# Side-chain recognition between a minibinder and a DUF1285 protein

The target was a DUF1285 domain-containing protein from Bacillota.

Target sequence: MYITEIKIGRDGKWYANGNEMFRLPIVNLFARHLERDENGGYYIHLREETFPVVVEDAPFYAIGIDESQEDLTLVFHDRQEMKITEPMKIHFVGDVPYITFRWEGDTRLSRGVYWRMSEYFEQRGDDIYIVPPKKN

Starting binder sequence: MEEEEELTEEDEEFVEEAAEEIEEEAEEEGVDVSDDFEDQLKKLLGNPLIRSLLRILLILFAYGSAEEVIEEVQKLYEGLQ

Backbone model:
């Protein structure tokens, strides 16, 4: 058996040889081992083993938000979570918003998440920041 | 003597999560899985000669069935014994 391509599509989904990797807990395991090389190429690193990953848009895709805790937490397609604990710049490519999880601008915000986050937006010069609520 | 390498805490968490997902899916498919399946995965990850096969098996599981993965893990594990 032979896997020749792993791809993260524009939809944030993972594919192996064109087959959707629909078991998200396994996608989560691979996503947590994702690395980026000096040339901007992506790969999965497991001990001494590496295998390349093609990324069509962004390696991460935020699709949910959890405000039930005191923190502002984003939930990714790959089930990773990101707590926003300090102001975070939104990077726009056209009208598409991105934020930074591991590498600058590496996380695309879904439209729903973007709308929900708008109450936390703060204009700072020409930029928009997500500013989490402060704790007393 | 084995060519087995010591697992890091990260490696152990990886295997435990993978085993849980495979075992859960096996239950839904009505497929039996050995009580030591997690240990089988740990053995495979700790063996530099075959750990790339474990990666391939997990990718196959991500879009396939638990039965094929469980059978292949068992075969690889038995080959190490």
């Amino acid at each position: 058996m032979y896997i020749t391509e792993i791809k993260i599509g524009r939809d944030g989904k993972w594919y192996a040889n064109g087959n959707e990797m629909f078991r998200l807990p396994i996608v989560n395991l691979f996503a947590r081992h994702l690395e980026r090389d000096e040339n901007g190429g992506y790969y999965i690193h497991l001990r001494e083993e590496t295998f390349p990953v093609v990324v069509e848009d962004a390696p991460f895709y935020a699709i949910g938000i959890d405000e039930s805790q005191e923190d502002l937490t984003l939930v990714f397609h790959d089930r990773q979570e990101m707590k926003i604990t300090e102001p975070m710049k939104i990077h726009f490519v056209g009208d598409v918003p991105y934020i930074t999880f591991r590498w600058e601008g590496d996380t695309r915000l879904s439209r729903g998440v973007y709308w929900r986050m708008s109450e936390y937006f703060e204009q700072r010069g020409d930029d928009i920041y997500i500013v989490p609520p402060k704790k007393n | 003597m084995e060519e087995e390498e010591e697992l890091t805490e990260e490696d152990e968490e990886f295997v435990e999560e993978a085993a849980e997902e495979i075992e859960e899916e096996a239950e839904e498919e009505g497929v039996d899985v050995s009580d030591d399946f997690e240990d089988q995965l740990k053995k495979l990850l700790g063996n530099p000669l075959i750990r790339s096969l474990l990666r391939i098996l997990l990718i196959l599981f991500a879009y396939g069935s638990a039965e094929e993965v469980i059978e292949e893990v068992q075969k690889l594990y038995e080959g190490l014994q």

Every structure and binding outcome described here was computed, and none was measured.

## Helix 3 and its surroundings

The first mutant, Y63W, replaced a binder tyrosine that lay against the target's A16, N19 and F22. It was predicted to bind more weakly than the starting design, which remained the incumbent. The complex could not be modelled with confidence, and the larger indole ring may have been a poor fit.

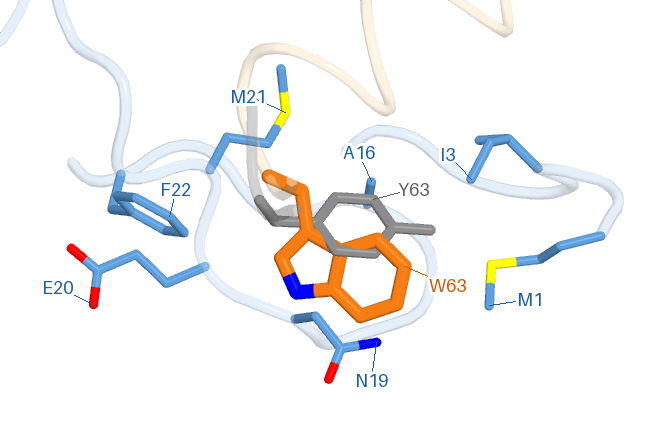
Y63W near target A16, N19 and F22, with the old side chain in gray, the new one in orange and target residues in blue. Dashes in these pictures mark polar contacts in a single prediction; the description keeps to bonds found in a majority of the models.

In E17M/L57D/L60Y, binder E17 had touched target L29 and formed a salt bridge with R32. L57 had no steady partner, and L60 met target M1. The mutant came out behind in the prediction, with no reliable placement. Methionine could not keep the salt bridge, though any of the swaps might have been responsible.

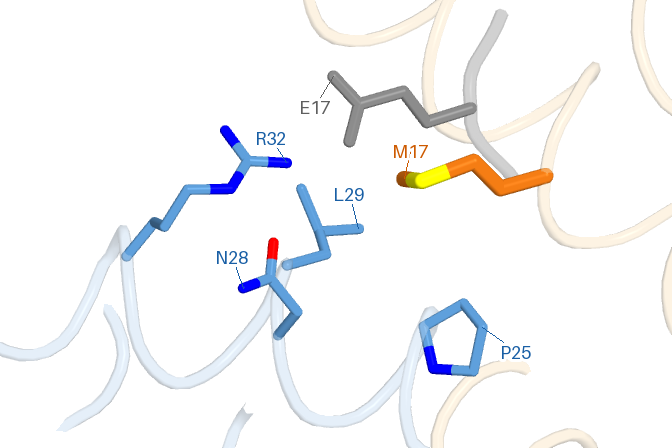
E17M beside target L29 and R32.

I56K/A62S/Y63D altered Y63, an isoleucine that grazed target M1 and I3, and an alanine that touched target M21 and I26 while hydrogen bonding, backbone to backbone, with F22 and R23. The swaps were expected to hurt. The pose was uncertain, perhaps because polar and charged groups now faced a largely nonpolar surface.

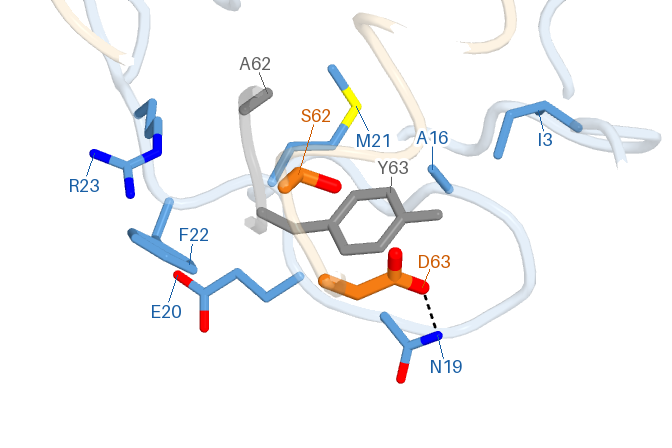
A62S and Y63D near target N19, M21, F22 and R23.

P48N changed a binder loop proline with no lasting target contact. It was predicted to destabilize the complex, and no dependable pose emerged. Contacts did not explain this, although proline's rigidity may have helped to position helix 3.

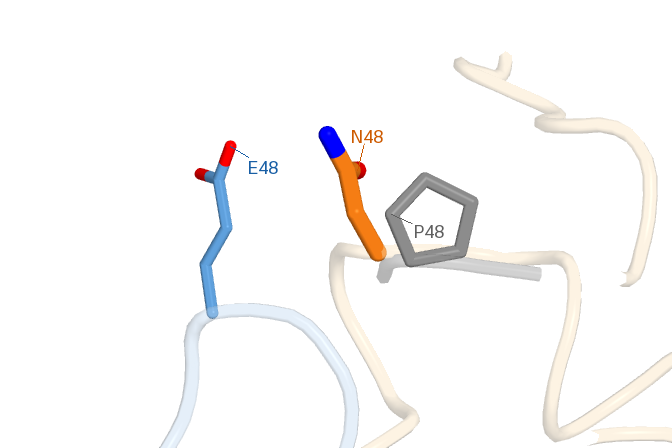
P48N near target E48.

In I59V/G64Q, the isoleucine had rested on target I3, I6 and F30, and the glycine's backbone had hydrogen bonded to target R23. Weaker binding was predicted, and the arrangement was unresolved. Valine may have underfilled the hydrophobic patch, or glutamine may have disfavored a backbone shape open to glycine.

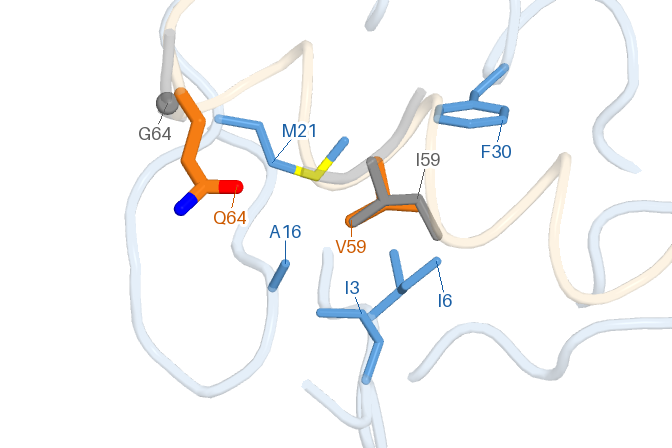
I59V and G64Q, with target I3, I6 and F30.

## The binder's acidic residues

E25D shortened a helix 1 glutamate that lay along target R23 and formed a salt bridge with it. The swap was expected to hurt, and the binder could not be placed confidently. Since the charge was unchanged, aspartate's shorter reach or lower helix propensity was the likely cause.

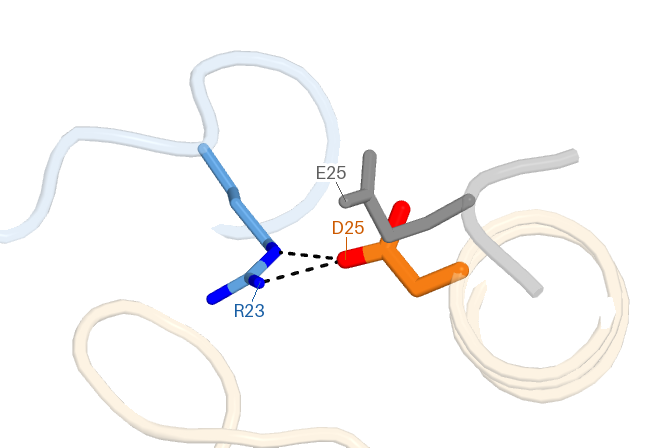
E25D opposite target R23.

Of the residues changed in E10D/L57I/E72L, only E10 had a steady partner, the target's H33. This mutant fell behind in the prediction. Without a trustworthy pose, the loss could not be assigned to the H33 contact or to effects within the binder.

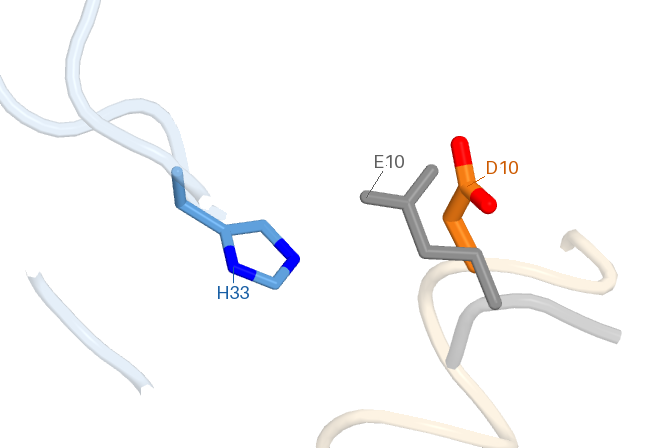
E10D beside target H33.

E29N/D35E/Y63F changed a glutamate paired with target R23, a loop aspartate without a regular partner, and the tyrosine beside target A16, N19 and F22. It was predicted to bind more weakly, with an uncertain pose. Losing either the charge at 29 or the hydroxyl at 63 could have mattered.

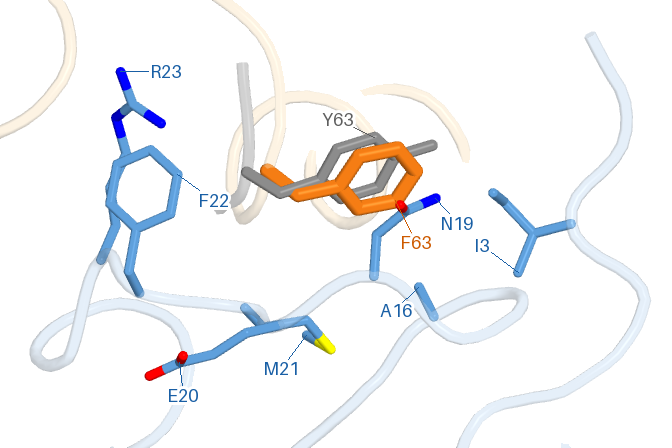
Y63F near target A16, N19 and F22.

In E5Y/S52H, the glutamate had bridged to target R47 while lying near the like-charged E48, and the serine had brushed target E49. The pair was predicted to destabilize the complex and gave no convincing model. Giving up the attraction to R47 may have outweighed any relief of repulsion.

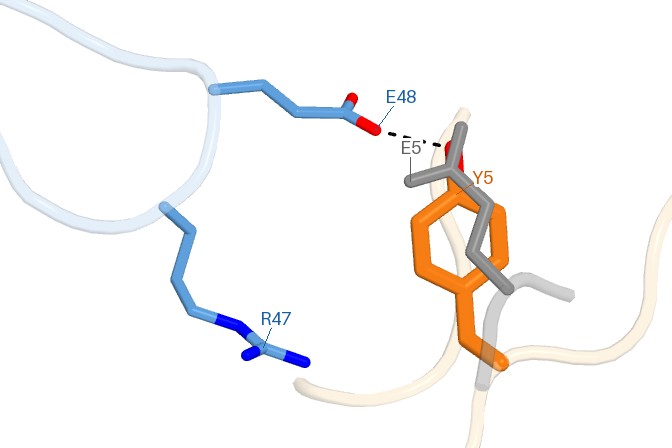
E5Y near target R47 and E48.

E25D/I56T/Y63F revisited the salt bridge to target R23, the faint contact with target M1 and I3, and the tyrosine site. It came out behind in the prediction, with its placement in doubt. E25D had been unfavorable alone, so little could be inferred about the other swaps.

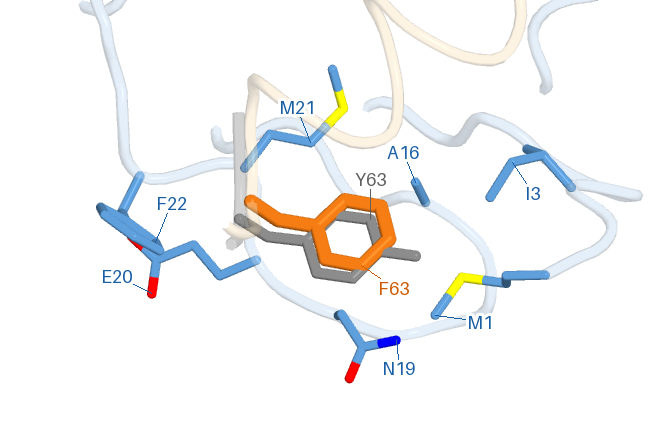
Y63F, with target M1, I3, A16, N19 and F22.

## Helix 1 and the target's helical face

In E21L/S65N, the glutamate had lain against target P25 and I26, and the serine had just reached target R23. The mutant was predicted to bind far more tightly and became the incumbent. L21 met target P25 and L29, whereas N65 made no steady contact. Leucine probably suited this nonpolar surface better than a carboxylate, which is costly to strip of water, though neither swap was tried alone. Binder E25 gained contact with target P25 but lost its salt bridge to R23. The contacts of E10 with target H33 and Y63 with target F22 also disappeared, so none of these interactions seemed indispensable.

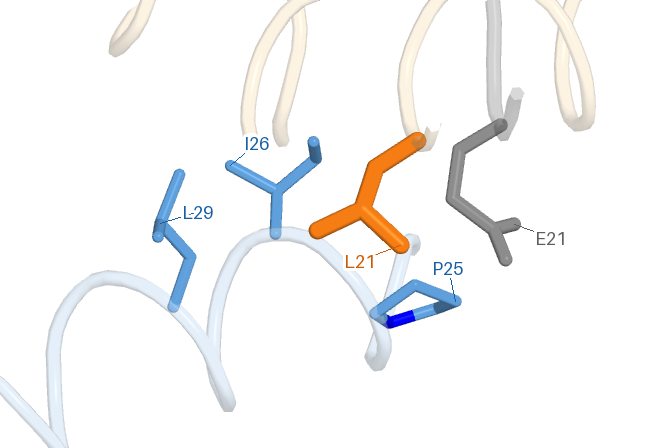
E21L with target P25, I26 and L29.

F14Y/F61I changed both of these binder phenylalanines. F14 had sat against target L29, H33 and L46, while F61 had touched target R23 and I26 and made a backbone hydrogen bond to R23. The prediction put the mutant far behind the incumbent, without a credible pose. A hydroxyl among nonpolar neighbors or the loss of the ring at 61 could have been responsible.

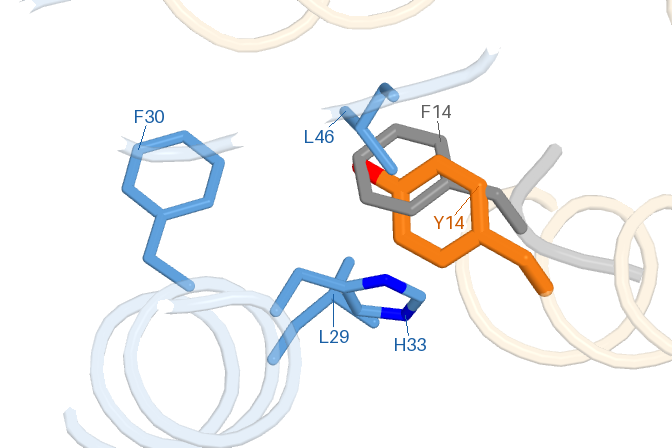
F14Y among target L29, F30, H33 and L46.

D11E/A62Q lengthened an aspartate that touched and bridged to target R47, and the alanine whose backbone paired with target F22 and R23. Much weaker binding was predicted. The pose shifted: E11 kept the salt bridge, but Q62 lost the backbone pairing, instead touching target I3 and hydrogen bonding to the backbone of M1. Binder L21 also left target L29. Glutamine was plausibly too large for the alanine's site, and new contacts of binder L54 and L57 with target F30 apparently did not compensate.

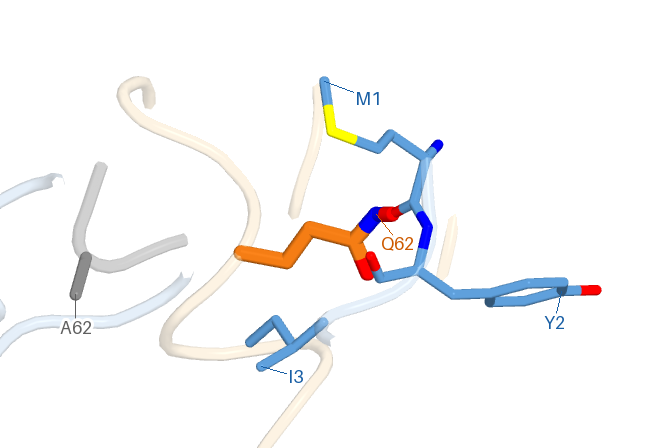
A62Q near target M1, Y2 and I3, with the old binder superimposed on the new pose.

In A18G/I56L, the alanine had only skimmed target L29, and the isoleucine had no steady contact in this incumbent. The swaps were expected to hurt greatly, and the pose was indeterminate. Such sparse contacts explained little, but glycine may have loosened helix 1.

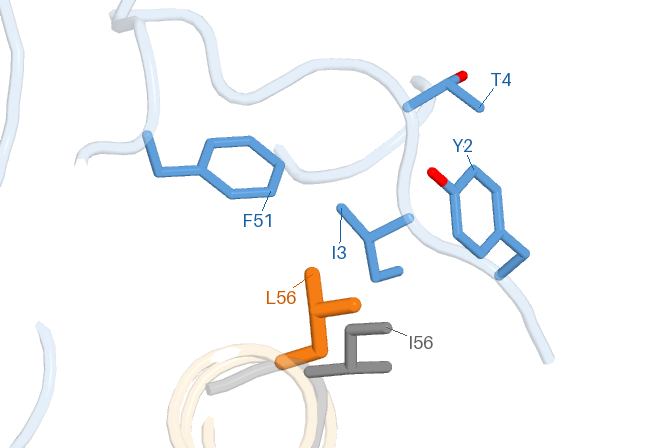
I56L near target Y2, I3, T4 and F51.

## Helix 3 and the target's strands

R55Q replaced a binder arginine that formed a salt bridge with target E49, hydrogen bonded to the backbone of T50 and touched F51. It was predicted to stabilize the complex greatly and became the incumbent. Q55 lay against target L46 and E49 and hydrogen bonded to the E49 backbone. Binder R51 gained contact with target L46 and E48, and binder S52 with target E49. A shorter, neutral side chain probably let helix 3 settle closer, which appeared to be worth more than the salt bridge.

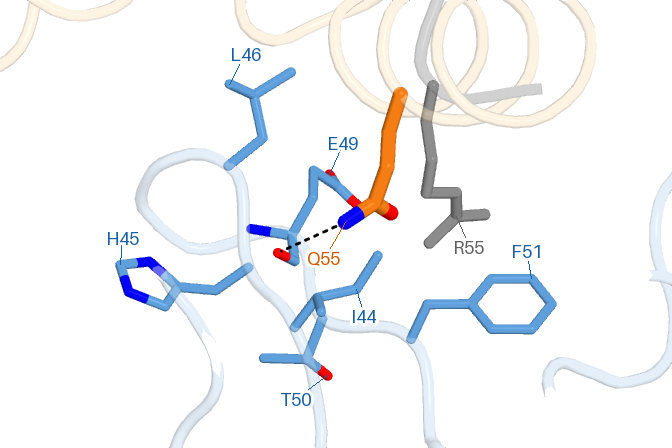
R55Q with target L46, E49, T50 and F51.

In L57E/Y63P/A66I, the leucine now touched target M1, the tyrosine met target I3, A16, N19 and M21, and the alanine grazed target R23. The mutant came out far behind in the prediction, with no reliable structure for the complex. Proline, lacking both a ring of tyrosine's size and an amide hydrogen, may have disrupted the end of helix 3, though the other swaps could have contributed.

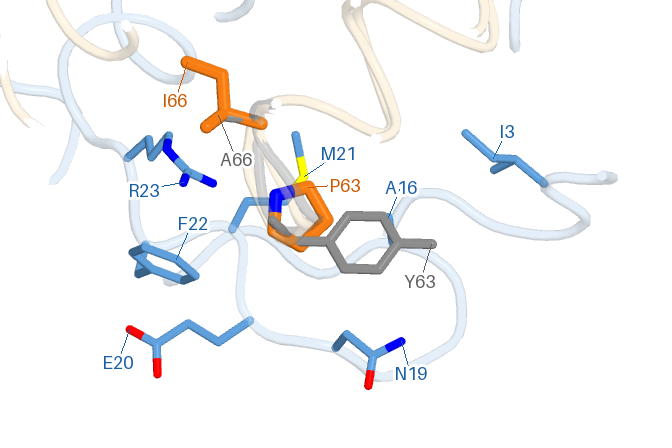
Y63P and A66I near target A16, N19, M21 and R23.

Q55I/L60K/A66V changed the glutamine beside target L46 and E49, a leucine touching target M1 and I3, and the alanine at the edge of target R23. It was predicted to bind more tightly and took over as the incumbent. I55 gave up the hydrogen bond but contacted target L46, E49 and F51. K60 had no steady partner, V66 remained marginal, and binder E25 regained its salt bridge to target R23. Nonpolar packing at 55 was a plausible source of the gain, although the swap was not isolated.

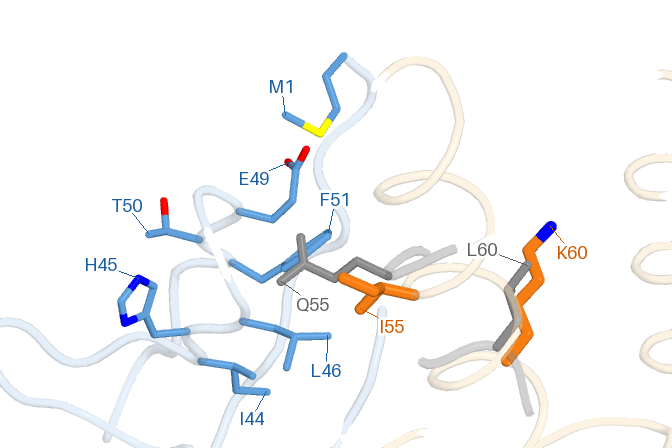
Q55I and L60K, with target M1, L46, E49 and F51.

In I56W/Y63I, the isoleucine had by now settled against target Y2 and F51, and the tyrosine against target A16, N19 and M21. The pair was expected to hurt. W56 reached target I3, I6 and F51, while I63 touched target M1, N19 and M21 but missed A16. Binder I55 lost contact with target E49. Tryptophan may have displaced its neighbors, or isoleucine may have filled the tyrosine's site poorly.

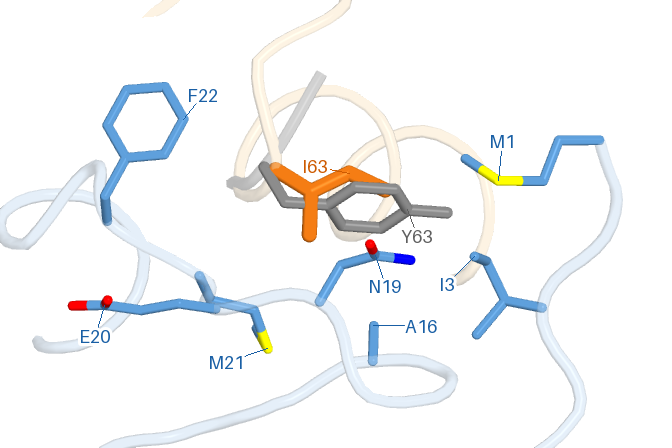
Y63I near target M1, A16, N19 and M21.

## The assembled interface

The best design carried E21L/R55I/L60K/S65N/A66V. It was predicted to bind far more tightly than the starting design, with a confidently modelled interface.

Final binder sequence: MEEEEELTEEDEEFVEEAAELIEEEAEEEGVDVSDDFEDQLKKLLGNPLIRSLLIILLIKFAYGNVEEVIEEVQKLYEGLQ

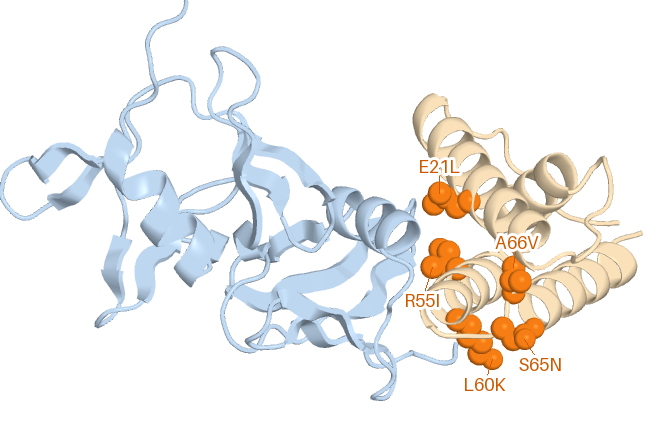
The final complex, with the target in pale blue, the binder in pale orange and the side chains that differ from the start as orange spheres.

The predictions favored a nonpolar center. Binder F14, L21 and F61 covered the target's helical face around P25, I26 and L29, while I56 and I59 met target Y2, T4, I6, F30 and F51. Position 55, beside target L46 and E49, did best with a compact, uncharged side chain, glutamine or isoleucine. At the end of helix 3, the favored arrangement was a small A62, tyrosine at 63 and glycine at 64, with backbone hydrogen bonds to target F22 and R23. Acidic residues lined the rim: binder E5 and D11 faced target R47, E17 faced R32, and E25 and E29 faced R23.

The predictions argued against shortening E25, replacing P48 with asparagine or enlarging Y63 to tryptophan, each tested alone. With less certainty, because the swaps came in groups, they also discouraged other replacements of Y63, bulk at 62, a carboxylate at 21 and glycine within helix 1.